The target is a DUF3168 domain-containing protein from Chromobacteriaceae.

Target sequence: MLVELLAAPEVAALVGDRVFPVHLPDEPVLPAIAYQVLDEKRQQIARRPSGRVRSLVQLSIVAPDYDAAYAVAWVIRRRLERWRGRAGGVLVYDALEESSQDIGDGIPHIVATTWRIYWKEA

Starting nanobody, numbered sequentially along its chain: QWQLVESGGGLVQAGGSLRLSCTASGFTSSDRLLGWYRQTAGNEREWVALILDNDHIAYADSVKGRFTISRDNAKNTVYLQMNSLKPEDTAVYYCTASDYSVRDDSILYWGQGTPVTVSS

Modelled complex:
């Protein structure tokens, strides 16, 4: 699901395939994204599994400077905010940014964004 | 319907300048990413400069301070001013556009490319 969502053409134009689980490789080409699923909750309806899932996902956008990190975050927001569609063989009902925070003044620059994604199992 | 036409490439000596232009047709919305990418021989395309739909600008680290992106919305044209050129800037330069207004189909458009050669 996440890898396909972040493979959207306008996102890939900035980060290519540099989307990694949890940690970036050593000496990464920037900008790049590390993603982590922080939490998942499965919904039941009338005591039965509904197949509906809510995922809380953190994206760590790592870039050479603030402007590059901002551009990646902006493009992701424009693509994912209230998005509905199929990704990775599942149906996504909604995606909402919960928070965004710059982490430190260092080089590289890091923006952490947290997304709440609602999807249904096939 | 979207077409991007690049111009302004050529041969220039190191330390020189060039101005690239990209004229777009078929735009229906201002909600778009516009940018310049380049491709060196044997490598993947890499982004160079972007203008977001809120006029925020970002540059690749390798060109920051030397290249300037701008646009003229009345002419549907985006420009790349390239100063203090280095041999490492030798590449085919591509204009790109993405139309965010199409939520179900995200399409990234590319121009034909304009070659830039920087000799030492």
């Amino acid at each position: 699901m996440l890898v396909e969502l972040l493979a959207a053409p306008e996102v890939a134009a900035l980060v290519g395939d540099r989307v990694f689980p949890v940690h970036l490789p050593d000496e990464p080409v920037l900008p790049a994204i590390a993603y982590q699923v922080l939490d998942e909750k499965r919904q039941q309806i009338a005591r039965r599994p509904s197949g509906r899932v809510r995922s809380l996902v953190q994206l760590s956008i790592v870039a050479p400077d603030y402007d590059a990190a901002y551009a990646v975050a902006w493009v992701i927001r424009r693509r994912l905010e209230r998005w509905r569609g199929r990704a990775g063989g599942v149906l996504v009902y909604d995606a909402l940014e919960e928070s965004s925070q710059d982490i430190g003044d260092g080089i590289p620059h890091i923006v952490a964004t947290t997304w709440r994604i609602y999807w249904k199992e096939a | 319907q979207w077409q991007l036409v690049e111009s302004g490439g050529g041969l220039v000596q190191a330390g020189g300048s060039l101005r690239l232009s990209c004229t777009a047709s078929g735009f229906t919305s201002s909600d778009r990413l516009l940018g310049w990418y380049r491709q060196t021989a044997g490598n993947e395309r890499e982004w160079v400069a972007l203008i977001l739909d809120n006029d925020h600008i970002a540059y690749a680290d390798s060109v920051k301070g030397r290249f300037t992106i701008s646009r003229d919305n009345a002419k549907n044209t985006v420009y790349l001013q390239m100063n203090s050129l280095k041999p490492e800037d030798t590449a085919v330069y591509y204009c790109t556009a993405s139309d965010y207004s199409v939520r179900d189909d995200s399409i990234l458009y590319w121009g034909q490319g304009t070659p830039v050669t920087v000799s030492s």

All structures and binding effects here are computed estimates that would need confirming by experiment.

## Design 1: S98T

Problem: Ser98, in the binder's CDR3 loop, only grazes the target's Glu10. Would S98T strengthen the predicted grip?

Solution: Yes, it strengthens predicted binding, and Thr98 is carried forward. Threonine rests against Glu10, probably helped by its extra methyl group. Binder Leu33 also gains contact with target Val75, while binder Tyr100 leaves Glu10 and the backbone of binder Arg103 loses its hydrogen bond to target Arg79.

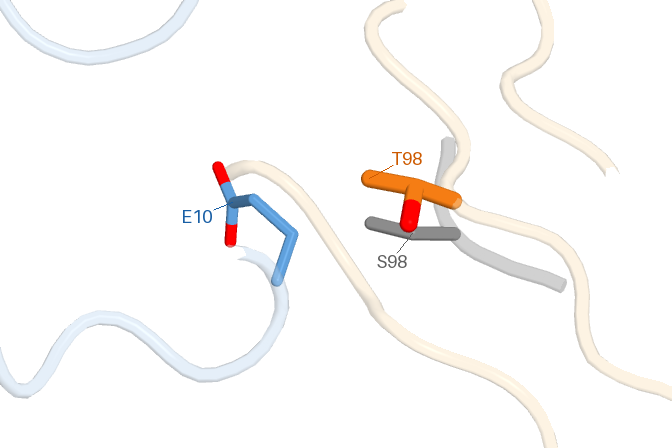
S98T beside target Glu10, with the old side chain gray, the new one orange and the target blue. Throughout, dashed lines are the polar contacts of just the one model drawn; the text goes by what most predictions agree on, which may be fewer bonds.

## Design 2: I57H

Problem: Ile57, in CDR2, brushes the target's Asp67. Is I57H expected to increase affinity?

Solution: No; a large decrease is expected, and no reliable bound structure emerges. So faint a contact doesn't explain the loss, though isoleucine may support the nanobody's own fold.

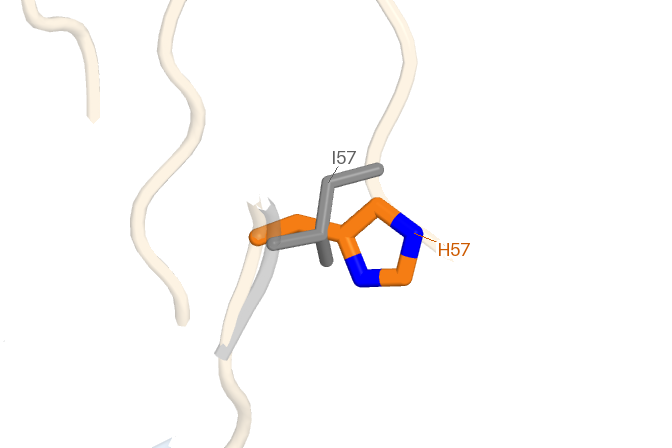
I57H laid onto the earlier design's pose, with no target residue close enough to draw.

## Design 3: N54P/Y100P

Problem: In CDR2, Asn54 hydrogen-bonds to target Tyr70 and leans on Trp74. In CDR3, Tyr100 lies against target Arg78. Does N54P/Y100P raise predicted binding?

Solution: It doesn't; it lowers it sharply, leaving the binder's placement uncertain. Proline restricts the backbone and could distort either loop, but this pair alone can't tell us which swap matters.

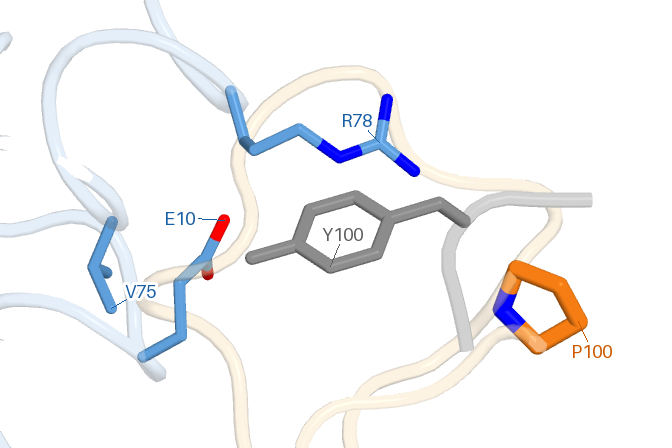
Y100P laid onto the earlier pose, with target Glu10, Val75 and Arg78.

## Design 4: Y100P

Problem: If Y100P were made alone, removing the binder's aromatic ring from target Arg78, would you predict a stronger or weaker binder?

Solution: Much weaker, with no convincing modelled complex. This swap is damaging even with Asn54 intact, perhaps because Arg78 loses a flat surface to lie on, or because proline bends CDR3 out of shape.

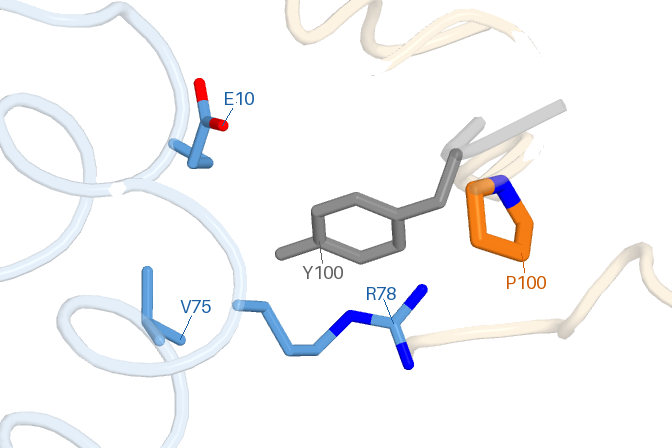
Y100P with target Glu10, Val75 and Arg78.

## Design 5: R103Y

Problem: In the best design so far, CDR3's Arg103 has no lasting contact with the target. Would R103Y strengthen the modelled grip?

Solution: No, it greatly weakens the modelled grip, and the binder can't be placed reliably. The contacts offer no explanation, although arginine might help maintain the loop's shape.

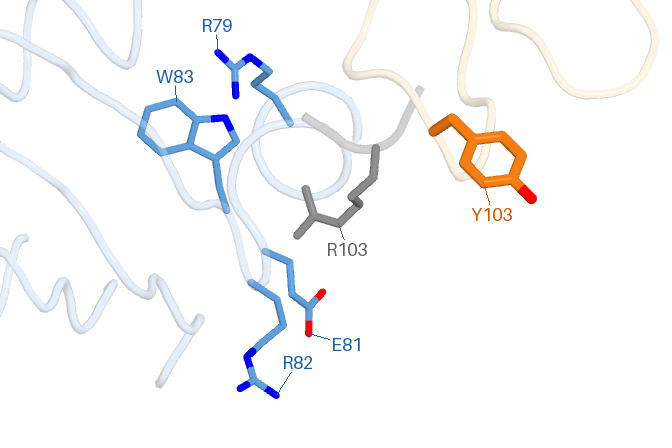
R103Y overlaid on the earlier pose, near target Arg79, Glu81, Arg82 and Trp83.

## Design 6: L52D/R103L

Problem: CDR2's Leu52 nestles against Tyr70, Ala71 and Trp74 on a target helix, while binder Arg103 has no steady partner. Is L52D/R103L expected to increase affinity?

Solution: No; a steep decrease is expected, with no dependable pose. Burying a charged aspartate against that largely nonpolar patch is probably costly. However, replacing Arg103 has already hurt once, so either swap could be responsible.

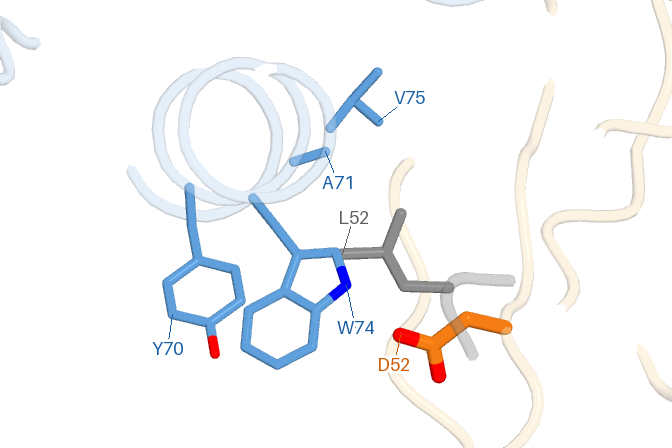
L52D overlaid on the earlier pose, with target Tyr70, Ala71, Trp74 and Val75.

## Design 7: T98L

Problem: The binder's Thr98 sits against target Glu10. Does T98L raise computed binding?

Solution: It doesn't; it lowers it, so Thr98 stays. Leucine still meets Glu10, but binder Leu33 loses target Val75. Threonine beats both the smaller serine and the larger leucine, which suggests that this spot suits a compact, branched side chain.

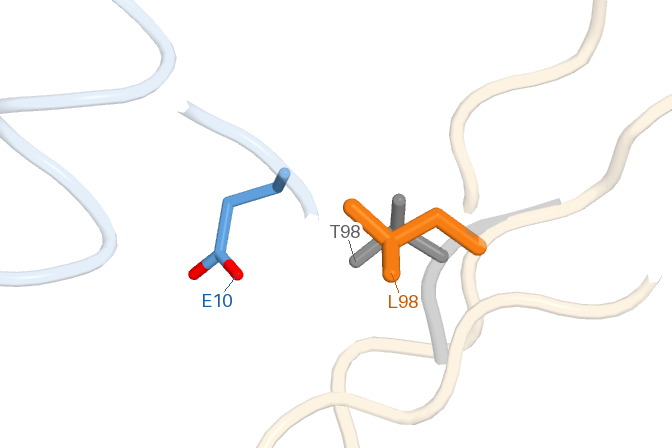
T98L beside target Glu10.

## Design 8: D53G

Problem: CDR2's Asp53 touches target Trp74 and Arg78, making a hydrogen bond to the first and a salt bridge to the second. If D53G were made, would you predict a stronger or weaker binder?

Solution: Neither; the prediction is comparable to before, and Asp53 stays. Glycine hardly reaches Trp74. Binder Tyr100 picks up contact with that ring as binder Asn54 loses it, and binder His56 loses its hydrogen bond to the backbone of target Asp67. Aspartate's polar bonds may do little more than repay the cost of shedding water.

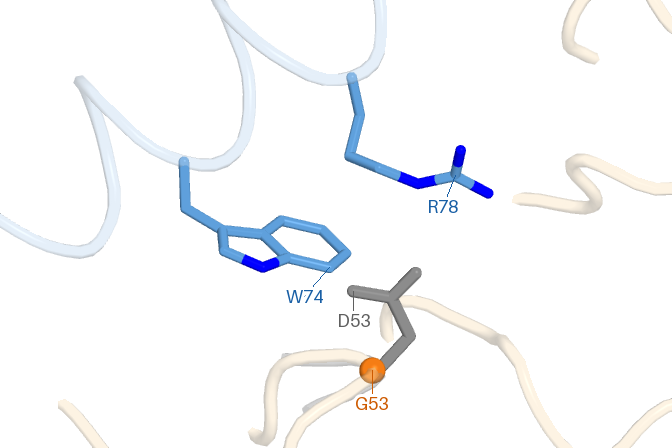
D53G with target Trp74 and Arg78.

## Design 9: N54P

Problem: Binder Asn54 hydrogen-bonds to target Tyr70 and rests on Trp74. Would N54P alone strengthen the predicted grip?

Solution: No, it weakens the predicted grip severely, and no trustworthy complex emerges. Proline lacks asparagine's side-chain amide and may not fit this CDR2 turn. Each swap from design 3 is therefore harmful on its own.

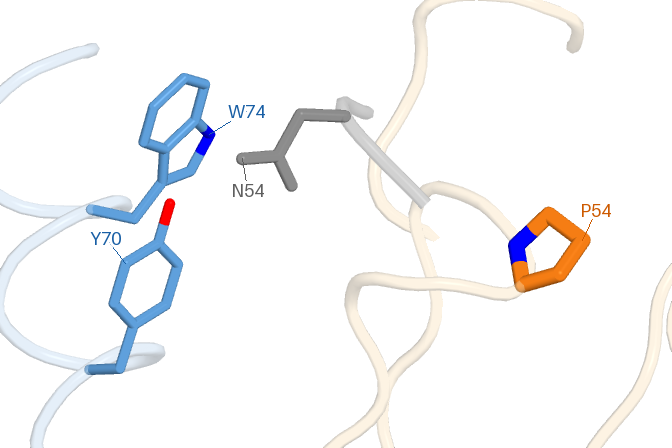
N54P laid onto the earlier pose, beside target Tyr70 and Trp74.

## Design 10: L50D

Problem: Leu50, in CDR2, presses against the target's Leu14. Is L50D expected to increase affinity?

Solution: No; a large decrease is expected, and the bound arrangement becomes uncertain. Two leucines shield each other from water, whereas aspartate would probably strand a charge against a greasy surface.

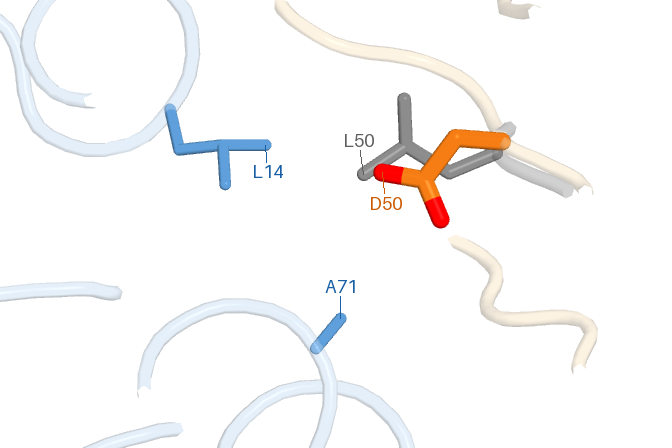
L50D laid onto the earlier pose, with target Leu14 and Ala71.

## Design 11: A58V

Problem: CDR2's Ala58 sits against target Asp67. Does A58V raise predicted binding?

Solution: It doesn't; it lowers it, even though valine reaches target Ala68 and Ala71 as well as Asp67. Binder Trp47 gains a hydrogen bond to the backbone of target Leu14 but leaves Ala68. Binder Leu33 and Thr98 also lose target Val75 and Glu10, respectively. The added bulk seems to shift the binder, trading a closer local fit for losses elsewhere.

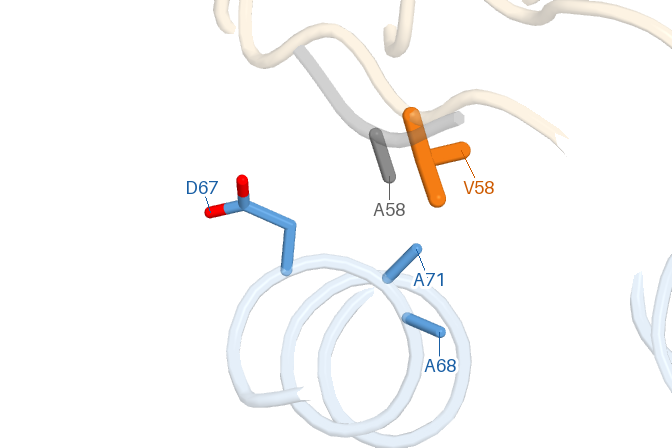
A58V with target Asp67, Ala68 and Ala71.

## Design 12: L50S/R103Y

Problem: Binder Leu50 meets target Leu14, while binder Arg103 makes no stable contact. If L50S/R103Y were made, would you predict a stronger or weaker binder?

Solution: Much weaker, without a credible modelled pose. Small, polar serine probably covers Leu14 poorly, but R103Y is already very damaging alone, so serine's share is unknown.

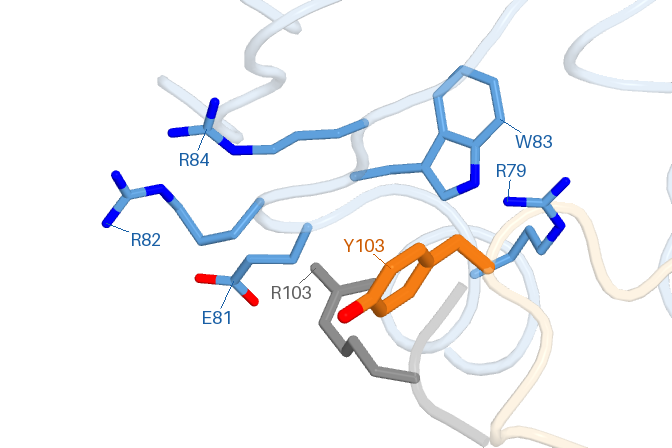
R103Y overlaid on the earlier pose, with target Arg79, Glu81, Arg82, Trp83 and Arg84.

## Design 13: L108K

Problem: CDR3's Leu108 lies against target Pro9. Would L108K strengthen the computed grip?

Solution: No, the computed grip is far weaker, and the binder has no well-defined placement. Proline's nonpolar ring likely suits a branched hydrocarbon better than a flexible, charged lysine, even with the target's acidic Glu10 next door.

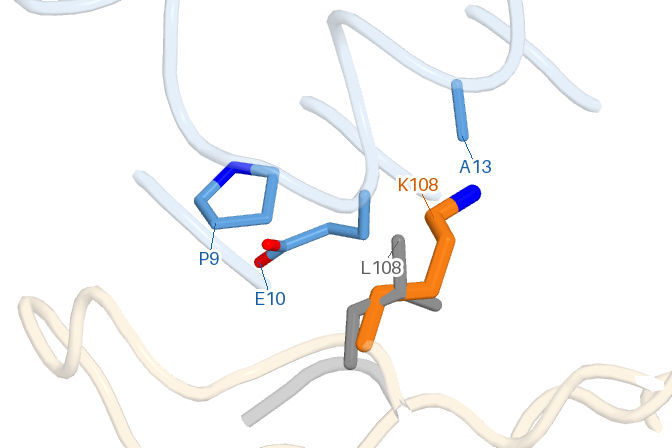
L108K laid onto the earlier pose, with target Pro9, Glu10 and Ala13.

## Design 14: L33I

Problem: Leu33, in CDR1, rests on target Val75. Is L33I expected to increase affinity?

Solution: Yes, an increase is expected, and Ile33 joins Thr98 in the best design so far. Isoleucine only skims target Trp74, Val75 and Arg78. Binder Asp31 loses its salt bridge to Arg78, and binder Tyr37 its hydrogen bond to the backbone of target Ala13. These contacts don't explain the gain; isoleucine may fit better within the nanobody itself.

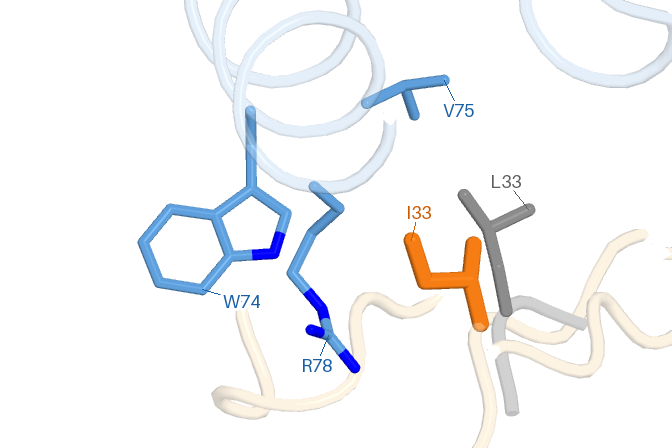
L33I with target Trp74, Val75 and Arg78.

## Design 15: S106G/L108V

Problem: In CDR3, Ser106 hydrogen-bonds to target Glu10, and Leu108 leans on target Pro9. Does S106G/L108V raise predicted binding?

Solution: It doesn't; it lowers it. Gly106 merely brushes Glu10, while Val108 touches both Pro9 and Glu10. Binder Asp31 and Tyr37 regain the bonds lost in design 14, and binder Trp47 meets target Pro31, but the backbone of binder Asp104 loses its hydrogen bond to target Trp83. Losing serine's hydroxyl and loosening the loop could explain the decline, though neither swap is tested alone.

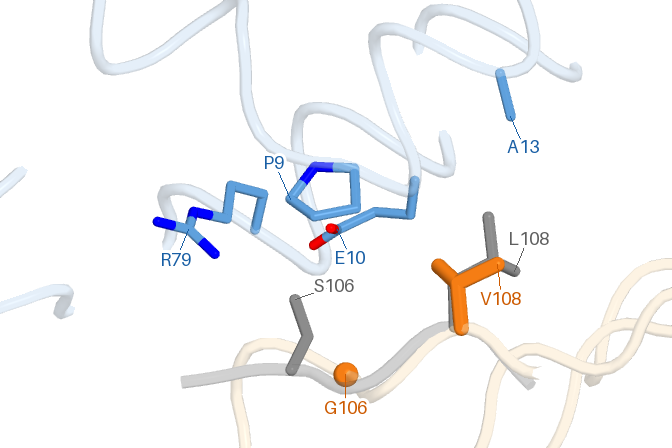
S106G/L108V with target Pro9, Glu10, Ala13 and Arg79.

## Design 16: S29I/D105L

Problem: CDR1's Ser29 has no consistent target contact, and CDR3's Asp105 just grazes target Arg79. If S29I/D105L were made, would you predict a stronger or weaker binder?

Solution: Stronger, by prediction, and both swaps are kept. Neither new side chain holds a contact with the target, but binder Leu108 now reaches target Glu10. The benefit may come indirectly through loop shape, and it can't be assigned to either swap.

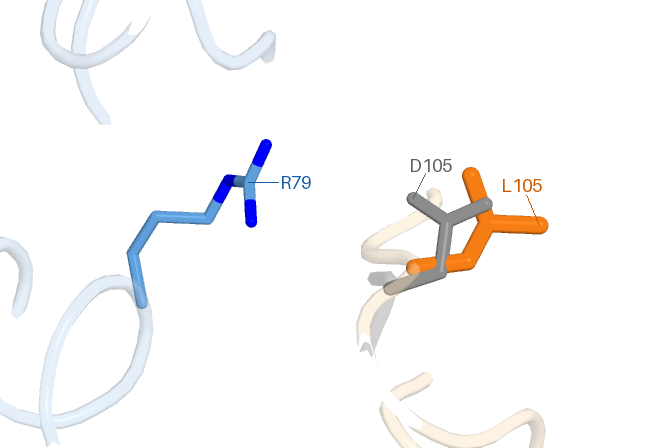
D105L beside target Arg79.

## What this target wants

The best design overall is S29I/L33I/S98T/D105L, predicted to bind far better than the start and with a confidently modelled interface.

Final sequence: QWQLVESGGGLVQAGGSLRLSCTASGFTISDRILGWYRQTAGNEREWVALILDNDHIAYADSVKGRFTISRDNAKNTVYLQMNSLKPEDTAVYYCTATDYSVRDLSILYWGQGTPVTVSS

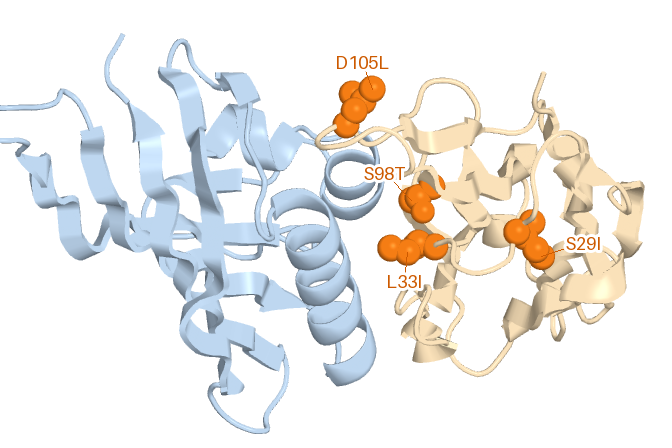
The whole final complex, with the target pale blue, the binder pale orange and side chains that differ from the start as orange spheres.

The predictions favor a binder that covers the target's helices with nonpolar side chains. Binder Trp47 and Leu50 meet target Leu14, binder Leu52 lies against Tyr70, Ala71 and Trp74, and binder Leu108 covers Pro9. Framework Tyr37 and Trp110 rest on target Ala13, while binder Ile33 and the aromatic Tyr100 meet target Arg78. Size matters too: threonine is preferred at binder position 98, and the small alanine at 58.

Around these sit polar contacts. Binder Asn54 hydrogen-bonds to target Tyr70, His56 to Asp67, Tyr100 and Ser106 to Glu10, and the Asp104 backbone to Trp83. Binder Lys64 and Asp53 form salt bridges with target Asp65 and Arg78, although Asp53 can give way to glycine with little predicted change.

The predictions argue against proline at binder positions 54 and 100, extra bulk at 58 and 98, and charge at 50, 108 and possibly 52. They also favor keeping Ile57 and Arg103, whose replacements fare badly even though neither has much hold on the target.